The target was a bacterial thioredoxin, a small protein that reduces disulfide bonds in other proteins. The binding site lay around its active-site cysteines and the neighboring loops. The starting binder was a helical miniprotein of 71 residues.

Target sequence: MVKQVTDATFASETKNGVVLIDFWAPWCGPCRIQGPILDELAAEMGDKVTIAKVDVDQNPATASKFGIMSIPTLMVKKDDKVVETLVGVHRKEQLASILEKYL

Starting binder sequence: MSLYERIKKRMRELVKKHGVPEKYVEILAEIYYYEFQGGEEELSEKHFNAMVAYMDRNVKMLAEIIKKLNQ

Computed backbone of the complex, before any changes:
């Protein structure tokens, strides 16, 4: 299940394991393409990964902390360290392959 | 006024506010309209204002980057 995380919950929800974070906004058309892909990815990978979404309009502190200037942007964290930053829409199979590297 | 022209008008204000050169207005407006927003003409006032707030934060960040590159 894809988690909706906020400025208040980002650190605790993305601290452990392999985490994929989607930085998005409601006014962003390409972000709406990325969303369903992440839903499918979450269903396929189960508890192996955490998939989170950050609305940059509602959570500007998190977006600013990581310098998110382009949306959608996908960020991969492993054990609280950023290991990948992916700009633009990405396919499910590509994301699965990337995440497997860190499992 | 078209959504693109509204975005460009606000972008001009923001680059002036943060000290980013005027020559970037058109390319930044195009990026927000075509790449980030996706080229849809209909956008609620709530979402437009949210996008402008995001633009403001990014132009400020861009201004800081340009300042560092000129040091």
């Amino acid at each position: 299940m894809v988690k909706q995380v906020t400025d208040a919950t980002f650190a605790s929800e993305t601290k452990n394991g392999v985490v994929l974070i989607d930085f998005w906004a409601p006014w962003c058309g390409p972000c709406r393409i990325q969303g369903p892909i992440l839903d499918e990815l979450a269903a396929e990978m189960g508890d192996k990964v955490t998939i989170a979404k950050v609305d940059v309009d509602q959570n500007p502190a998190t977006a600013s902390k990581f310098g998110i200037m382009s949306i959608p942007t996908l960020m991969v964290k492993k054990d609280d360290k950023v290991v990948e930053t992916l700009v633009g829409v990405h396919r499910k199979e590509q994301l699965a392959s990337i995440l497997e590297k860190y499992l | 006024m078209s959504l693109y022209e509204r975005i460009k008008k606000r972008m001009r204000e923001l680059v002036k506010k943060h000290g980013v050169p005027e020559k970037y207005v058109e390319i930044l407006a195009e990026i927000y309209y075509y790449e980030f927003q996706g080229g849809e003409e209909e956008l609620s006032e709530k979402h437009f204002n949210a996008m402008v707030a995001y633009m403001d934060r990014n132009v400020k960040m861009l201004a800081e980057i340009i300042k560092k590159l000129n040091q």

On the target, the site comprised the loop residues P26, W27, C28, V56, D57 and G67 through I71, along with the helical residues G29, P30, R32, P60 and S64. The binder faced it with its second and third helices and the loop between them. Each design was made from the best sequence so far, called the parent sequence, and compared with it. All structures here were computed, and every verdict reflects a predicted score for the interface rather than a measured affinity.

## Design 1: F36E, A50G, Y54L

Binder F36, in helix 2, lay against target W27, M69, S70 and I71. In helix 3, A50 grazed target W27 and D57, while Y54 contacted W27, V56 and I71 and hydrogen-bonded to the I68 backbone.

The design was far inferior by the score, and no reliable binding mode was predicted. Losing two aromatic rings probably left the hydrophobic patch poorly covered, and glycine may have weakened the helix.

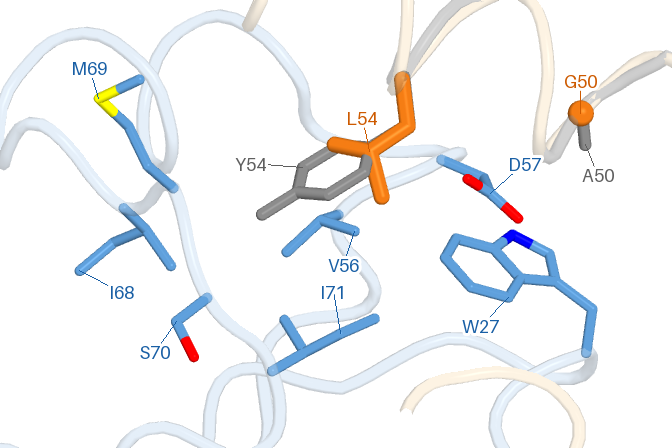
Y54L and A50G on the parent's pose near target W27, V56 and I71, with old side chains gray, new ones orange and target residues blue. The close-ups each come from a single predicted structure, whose polar contacts are dashed; the description keeps to bonds found in a majority of the models.

## Design 2: A50Y, I65L

Both substitutions were in binder helix 3, where A50 brushed target W27 and D57, and I65 brushed target M69.

By the score, this pair was far inferior. The model could not place the binder with confidence. Tyrosine may have been too bulky for the space at position 50, although I65L could also have contributed.

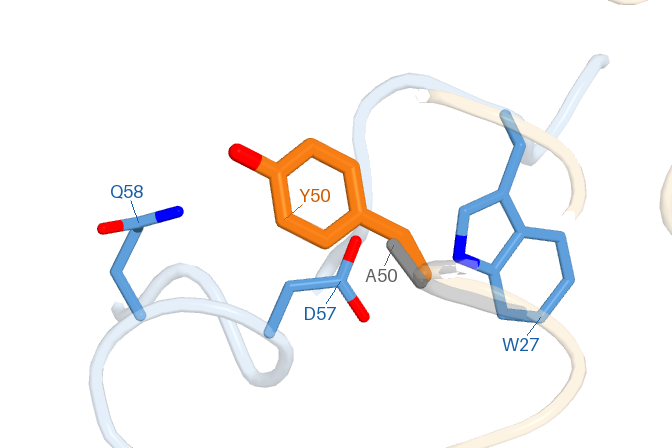
A50Y on the parent's pose, beside target W27, D57 and Q58.

## Design 3: Y32F, E35D, F36L

In binder helix 2, Y32 and E35 made marginal contact with target W27 and P30, respectively. F36 covered target W27 and M69 through I71.

The result was far inferior by the score, with no dependable model of the complex. The substitutions were chemically conservative, but together they removed a hydroxyl, shortened an acid and took away a ring. Any of these could have mattered.

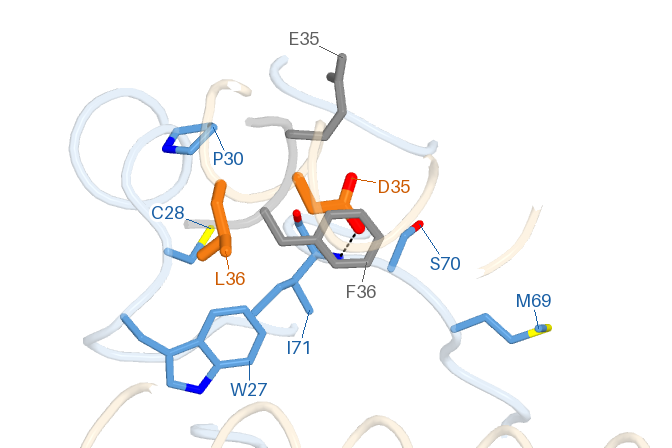
F36L and E35D near target W27, P30 and M69 through I71.

## Design 4: F36N, H47F, Y54F

Binder F36 rested on target W27 and M69 through I71, and H47, in helix 3, on target P26 and W27. Y54 contacted target W27, V56 and I71 and bonded to the I68 backbone.

This design was superior by the score and became the parent sequence. N36 stayed against target W27 and I71 and added hydrogen bonds to S70 and the I71 backbone. F47 kept the histidine's contacts, and F54 gave up the I68 bond but reached M69. Binder Y32 also gained a bond to the target M69 backbone. Satisfying the loop's polar groups while keeping a ring on the hydrophobic patch plausibly helped, but no single substitution could be credited.

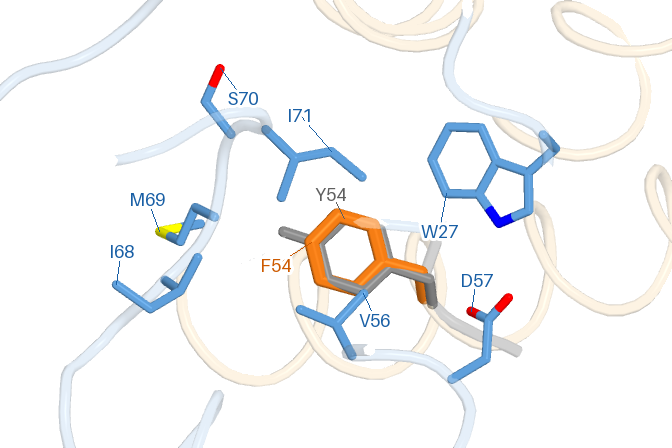
Y54F among target W27, V56 and I68 through I71.

## Design 5: N58D

Binder N58, in helix 3, lay against target M69 and hydrogen-bonded to its backbone.

The substitution proved far inferior by the score, and the binder's placement became uncertain. Aspartate has nearly the shape of asparagine but cannot donate a side-chain hydrogen bond. It may therefore have left a negative charge facing a backbone carbonyl.

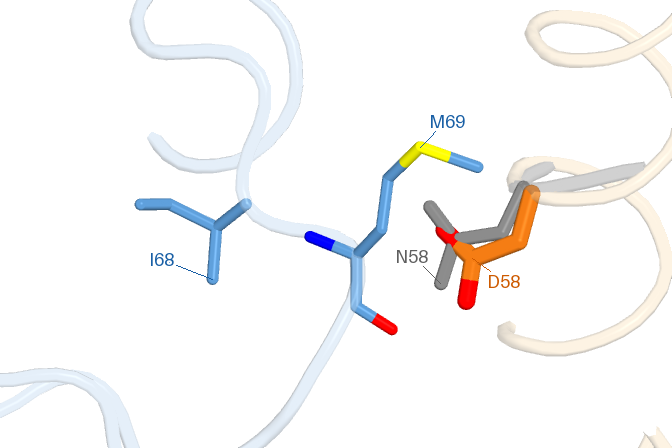
N58D on the parent's pose, next to target I68 and M69.

## Design 6: M61F

Further along binder helix 3, M61 touched target G67 and M69.

The design was inferior by the score. F61 retained only the M69 contact, and the bond from binder Y32 to the target M69 backbone disappeared. A rigid ring probably followed this surface less well than flexible methionine did.

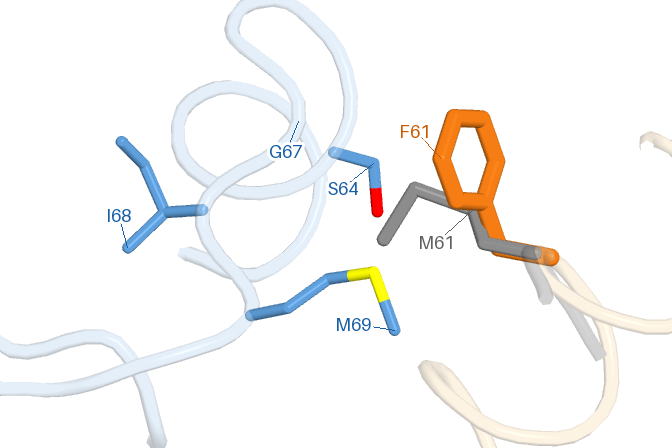
M61F near target S64, G67, I68 and M69.

## Design 7: G38E, A50E

Binder G38, in the loop after helix 2, skimmed target G29 and P30. A50 sat at the edge of target W27 and D57.

Together these substitutions were far inferior by the score, and they yielded no trustworthy pose. E50 would have brought a negative charge near target D57, and the binder loop may have needed glycine's small size or flexibility.

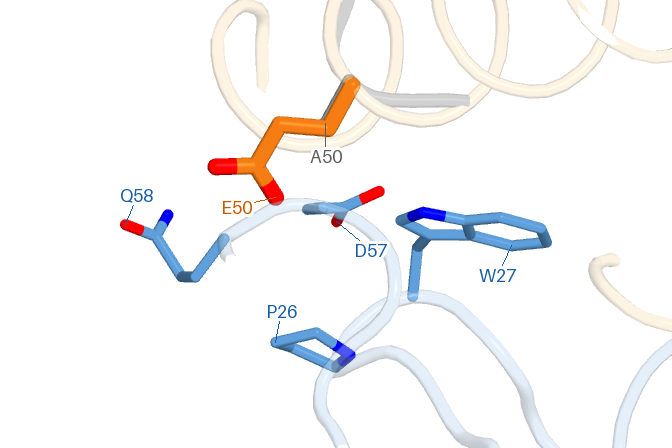
A50E on the parent's pose, near target P26, W27, D57 and Q58.

## Design 8: N36Q

Binder N36 contacted target W27 and I71 and hydrogen-bonded to S70 and the I71 backbone.

Lengthening it by one methylene gave a design far inferior by the score. Q36 only grazed target W27 and G29. Binder E35 now contacted target I71, bonded to its backbone, and took over the backbone bond to G29 from binder Q37. The longer amide apparently did not fit the original arrangement, and this part of the helix shifted.

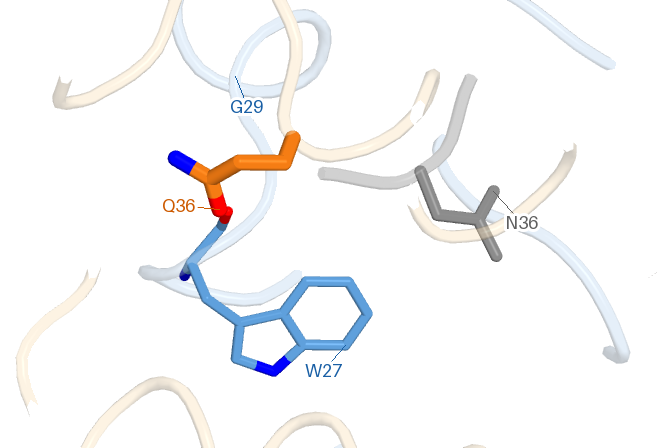
N36Q near target W27 and G29, with the parent binder laid onto the new pose.

## Design 9: N36V, Q37L, F47L

Binder N36 hydrogen-bonded to target S70 and I71. Its neighbor Q37 touched target W27 and made a backbone bond with G29, while F47 lay on P26 and W27.

The combination was far inferior by the score, and the prediction did not settle on a convincing complex. Valine could not supply the asparagine's hydrogen bonds and position 47 lost its ring, but the three effects could not be separated.

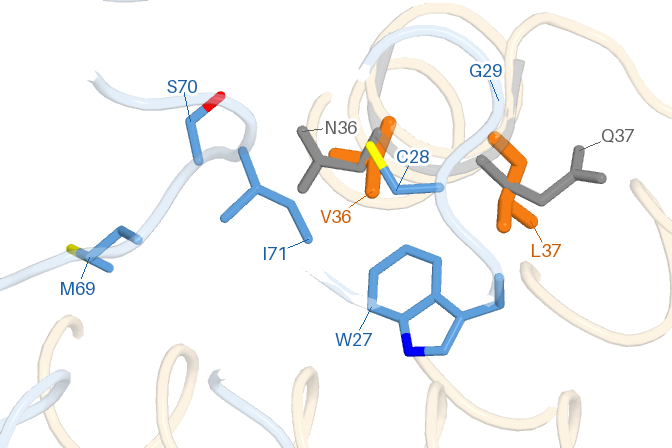
N36V and Q37L on the parent's pose, near target W27, G29, S70 and I71.

## Design 10: L62N

Binder L62, in helix 3, had only a glancing contact with target M69.

Its replacement was far inferior by the score, leaving no reliable pose. So slight a contact did not explain the loss. Leucine may have supported the binder's own fold, and asparagine is less favorable in helices.

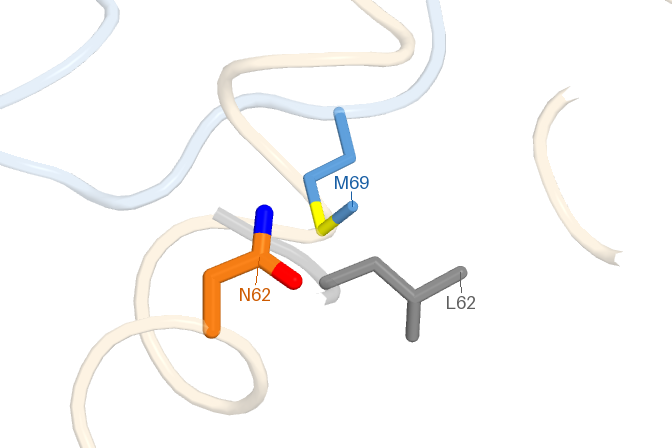
L62N on the parent's pose, beside target M69.

## Design 11: Q37E, M51V, F54V

Binder Q37, M51 and F54 all lay against target W27. Q37 also made the backbone bond with target G29, and F54 extended to V56, M69 and I71.

The score marked this design as far inferior, and its placement was unresolved. Two short, branched valines probably covered less of the patch and suited helix 3 poorly, while E37 added a charge near the tryptophan.

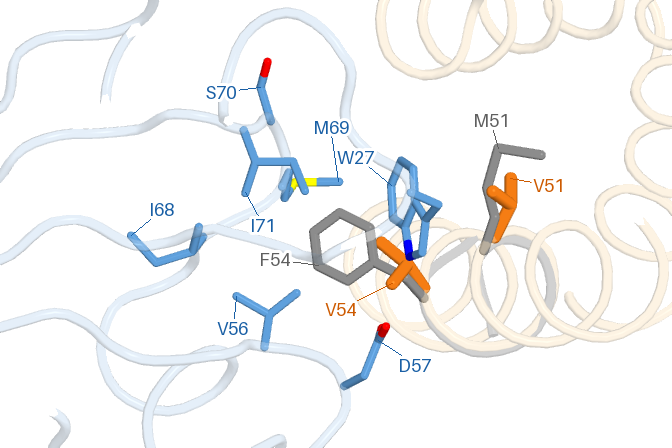
F54V and M51V on the parent's pose, near target W27, V56, M69 and I71.

## Design 12: N36T, M51E

Binder N36 bonded to target S70 and I71, and both it and M51 contacted target W27.

This pair also came out far inferior by the score, without a credible binding mode. A carboxylate in place of methionine would be costly to bury against tryptophan, although the threonine's share was not isolated here.

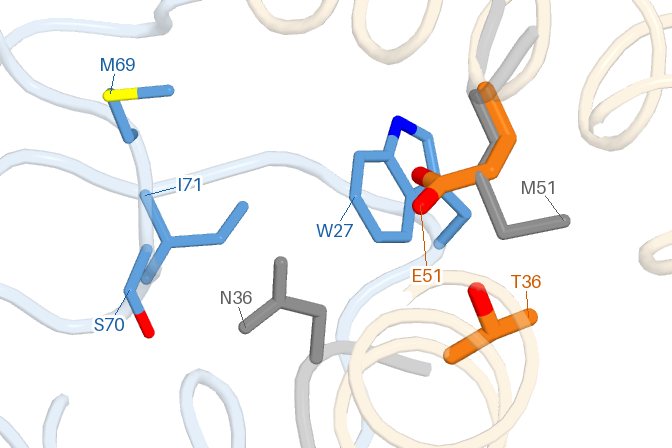
N36T and M51E on the parent's pose, near target W27 and M69 through I71.

## Design 13: F47H, I65K

Binder F47 sat against target P26 and W27, and the substitution there restored the starting residue. I65 had no consistent contact with the target.

The design was superior by the score, so both substitutions entered the parent sequence. H47 kept the same two partners, and K65 just reached target M69. These contacts did not explain the gain. More polar side chains may simply have suited these positions.

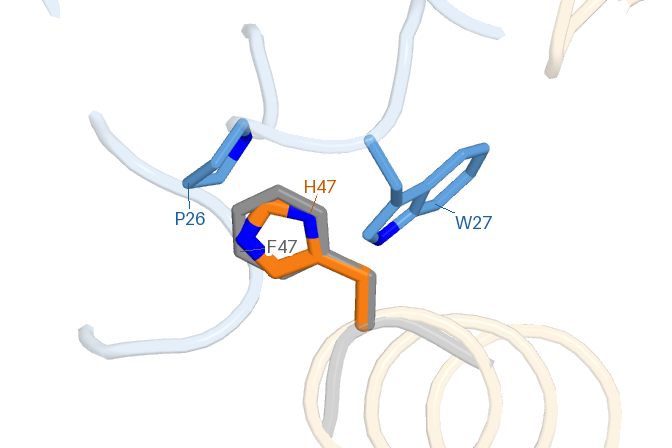
F47H against target P26 and W27.

## Design 14: N36T

In the new parent sequence, binder N36 touched target W27, S70 and I71 and hydrogen-bonded to the last two.

Threonine was about equivalent by the score, and N36 was retained. T36 only brushed target W27 and G29. Binder E35 contacted target S70, bonded to the I71 backbone, and replaced binder Q37 in the backbone bond with G29, which may have compensated. N36Q had caused a similar rearrangement in the earlier parent sequence, so contacts alone did not explain the different outcomes. The result also suggested that M51E was the main liability in design 12.

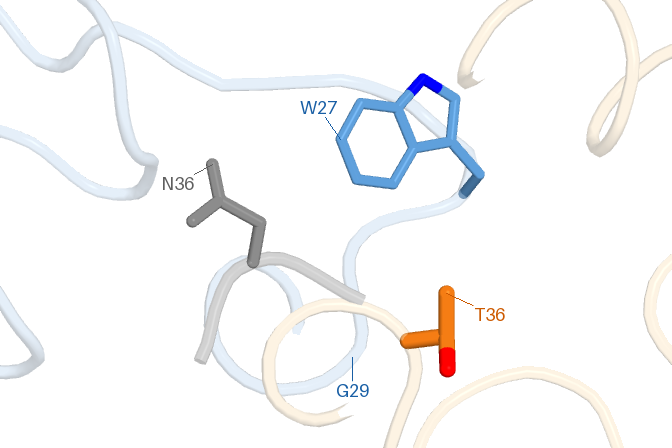
N36T near target W27 and G29, with the parent binder laid onto the new pose.

## Design 15: E40D, L43I, A50E

In the binder loop, E40 formed a salt bridge with target R32, and L43 lightly touched target W27. A50 bordered target W27 and D57.

The design was far inferior by the score. D40 had no lasting target contact, I43 still grazed W27, and E50 sat close to the negative charge of target D57. The lost salt bridge and the new repulsion probably both contributed.

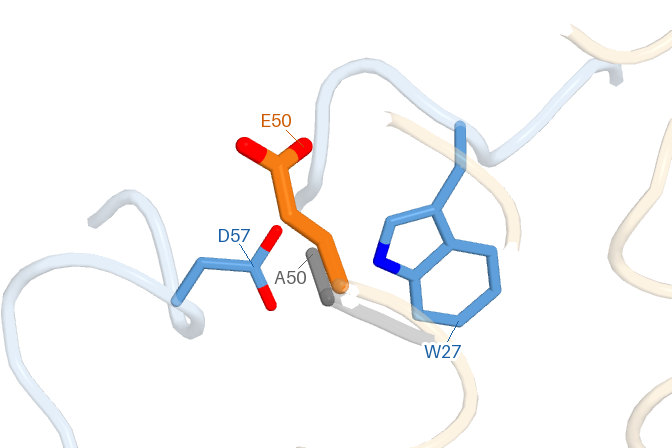
A50E beside target W27 and D57.

## Design 16: Q37L

In this parent sequence, binder Q37 engaged the target only through its backbone bond with G29.

Leucine was superior by the score and was carried forward. L37 kept that bond and added side-chain contact with target W27, probably giving the indole ring better nonpolar cover. The same substitution had appeared in design 9, where its companions were thus the likelier cause of the decline.

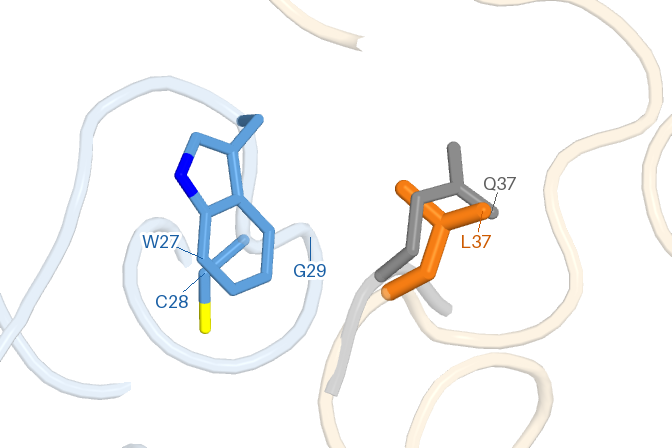
Q37L near target W27, C28 and G29.

## Design 17: L37E, M51A

Binder L37 and M51 both lay against target W27, and L37 made the backbone bond with target G29.

By the score, the result was far inferior. E37 lost that bond and only skimmed target W27, G29 and P30. A51 still contacted W27, but binder N36 no longer rested against target S70. Reduced hydrophobic cover around the tryptophan was the likely cause.

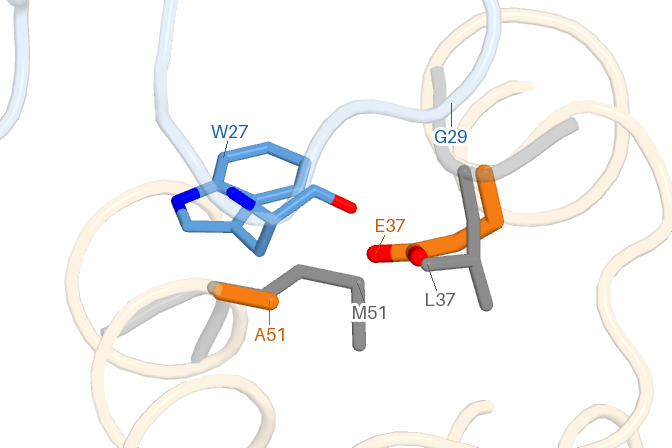
L37E and M51A near target W27 and G29.

## Design 18: L37K

Binder L37, which touched target W27 and bonded to the G29 backbone, was replaced on its own.

Lysine was far inferior by the score. K37 lost both interactions and merely grazed target G29 and P30, while binder H47 lost contact with target P26. Together with the glutamate designs, this suggested that the position tolerated neither charge well.

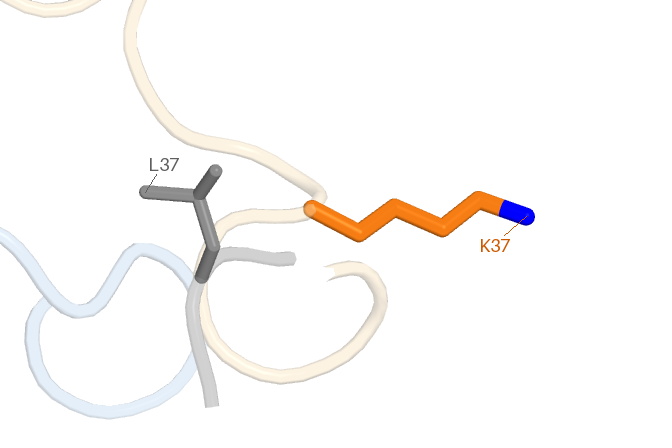
L37K, with the parent binder laid onto the new pose and no target residue close enough to be drawn.

## The final design and what the target favored

Design 16 was the best overall. It was far superior to the starting binder by the score, and its interface was predicted with confidence. It carried F36N, Q37L, Y54F and I65K, with position 47 back at histidine.

Final binder sequence: MSLYERIKKRMRELVKKHGVPEKYVEILAEIYYYENLGGEEELSEKHFNAMVAFMDRNVKMLAEKIKKLNQ

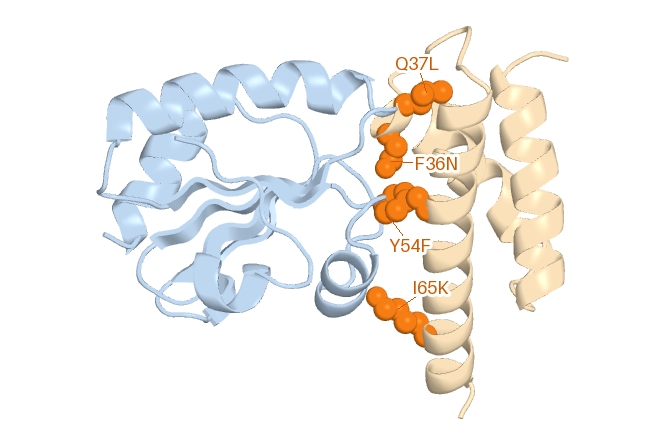
The final complex, with the target pale blue, the binder pale orange and side chains that differ from the start as orange spheres.

The predictions favored surrounding target W27 with uncharged side chains: leucine at binder position 37, histidine at 47, methionine at 51 and an aromatic ring at 54, where phenylalanine also covered target V56 and M69 through I71. Along that target loop they favored hydrogen bonds from binder Y32, N36 and N58, although threonine was tolerated at 36 on its own. At the margins, the preferred design kept binder E40 reaching target R32, binder R57 bonding to the target V56 backbone, and a flexible methionine at 61.

The predictions disfavored charges at binder positions 37 and 51 near target W27, aspartate at 58, glutamine at 36, phenylalanine at 61 and asparagine in place of L62. Every design that replaced binder A50 was far inferior by the score, though always with other substitutions present, so alanine remained the safest choice there and an acid facing target D57 one to avoid.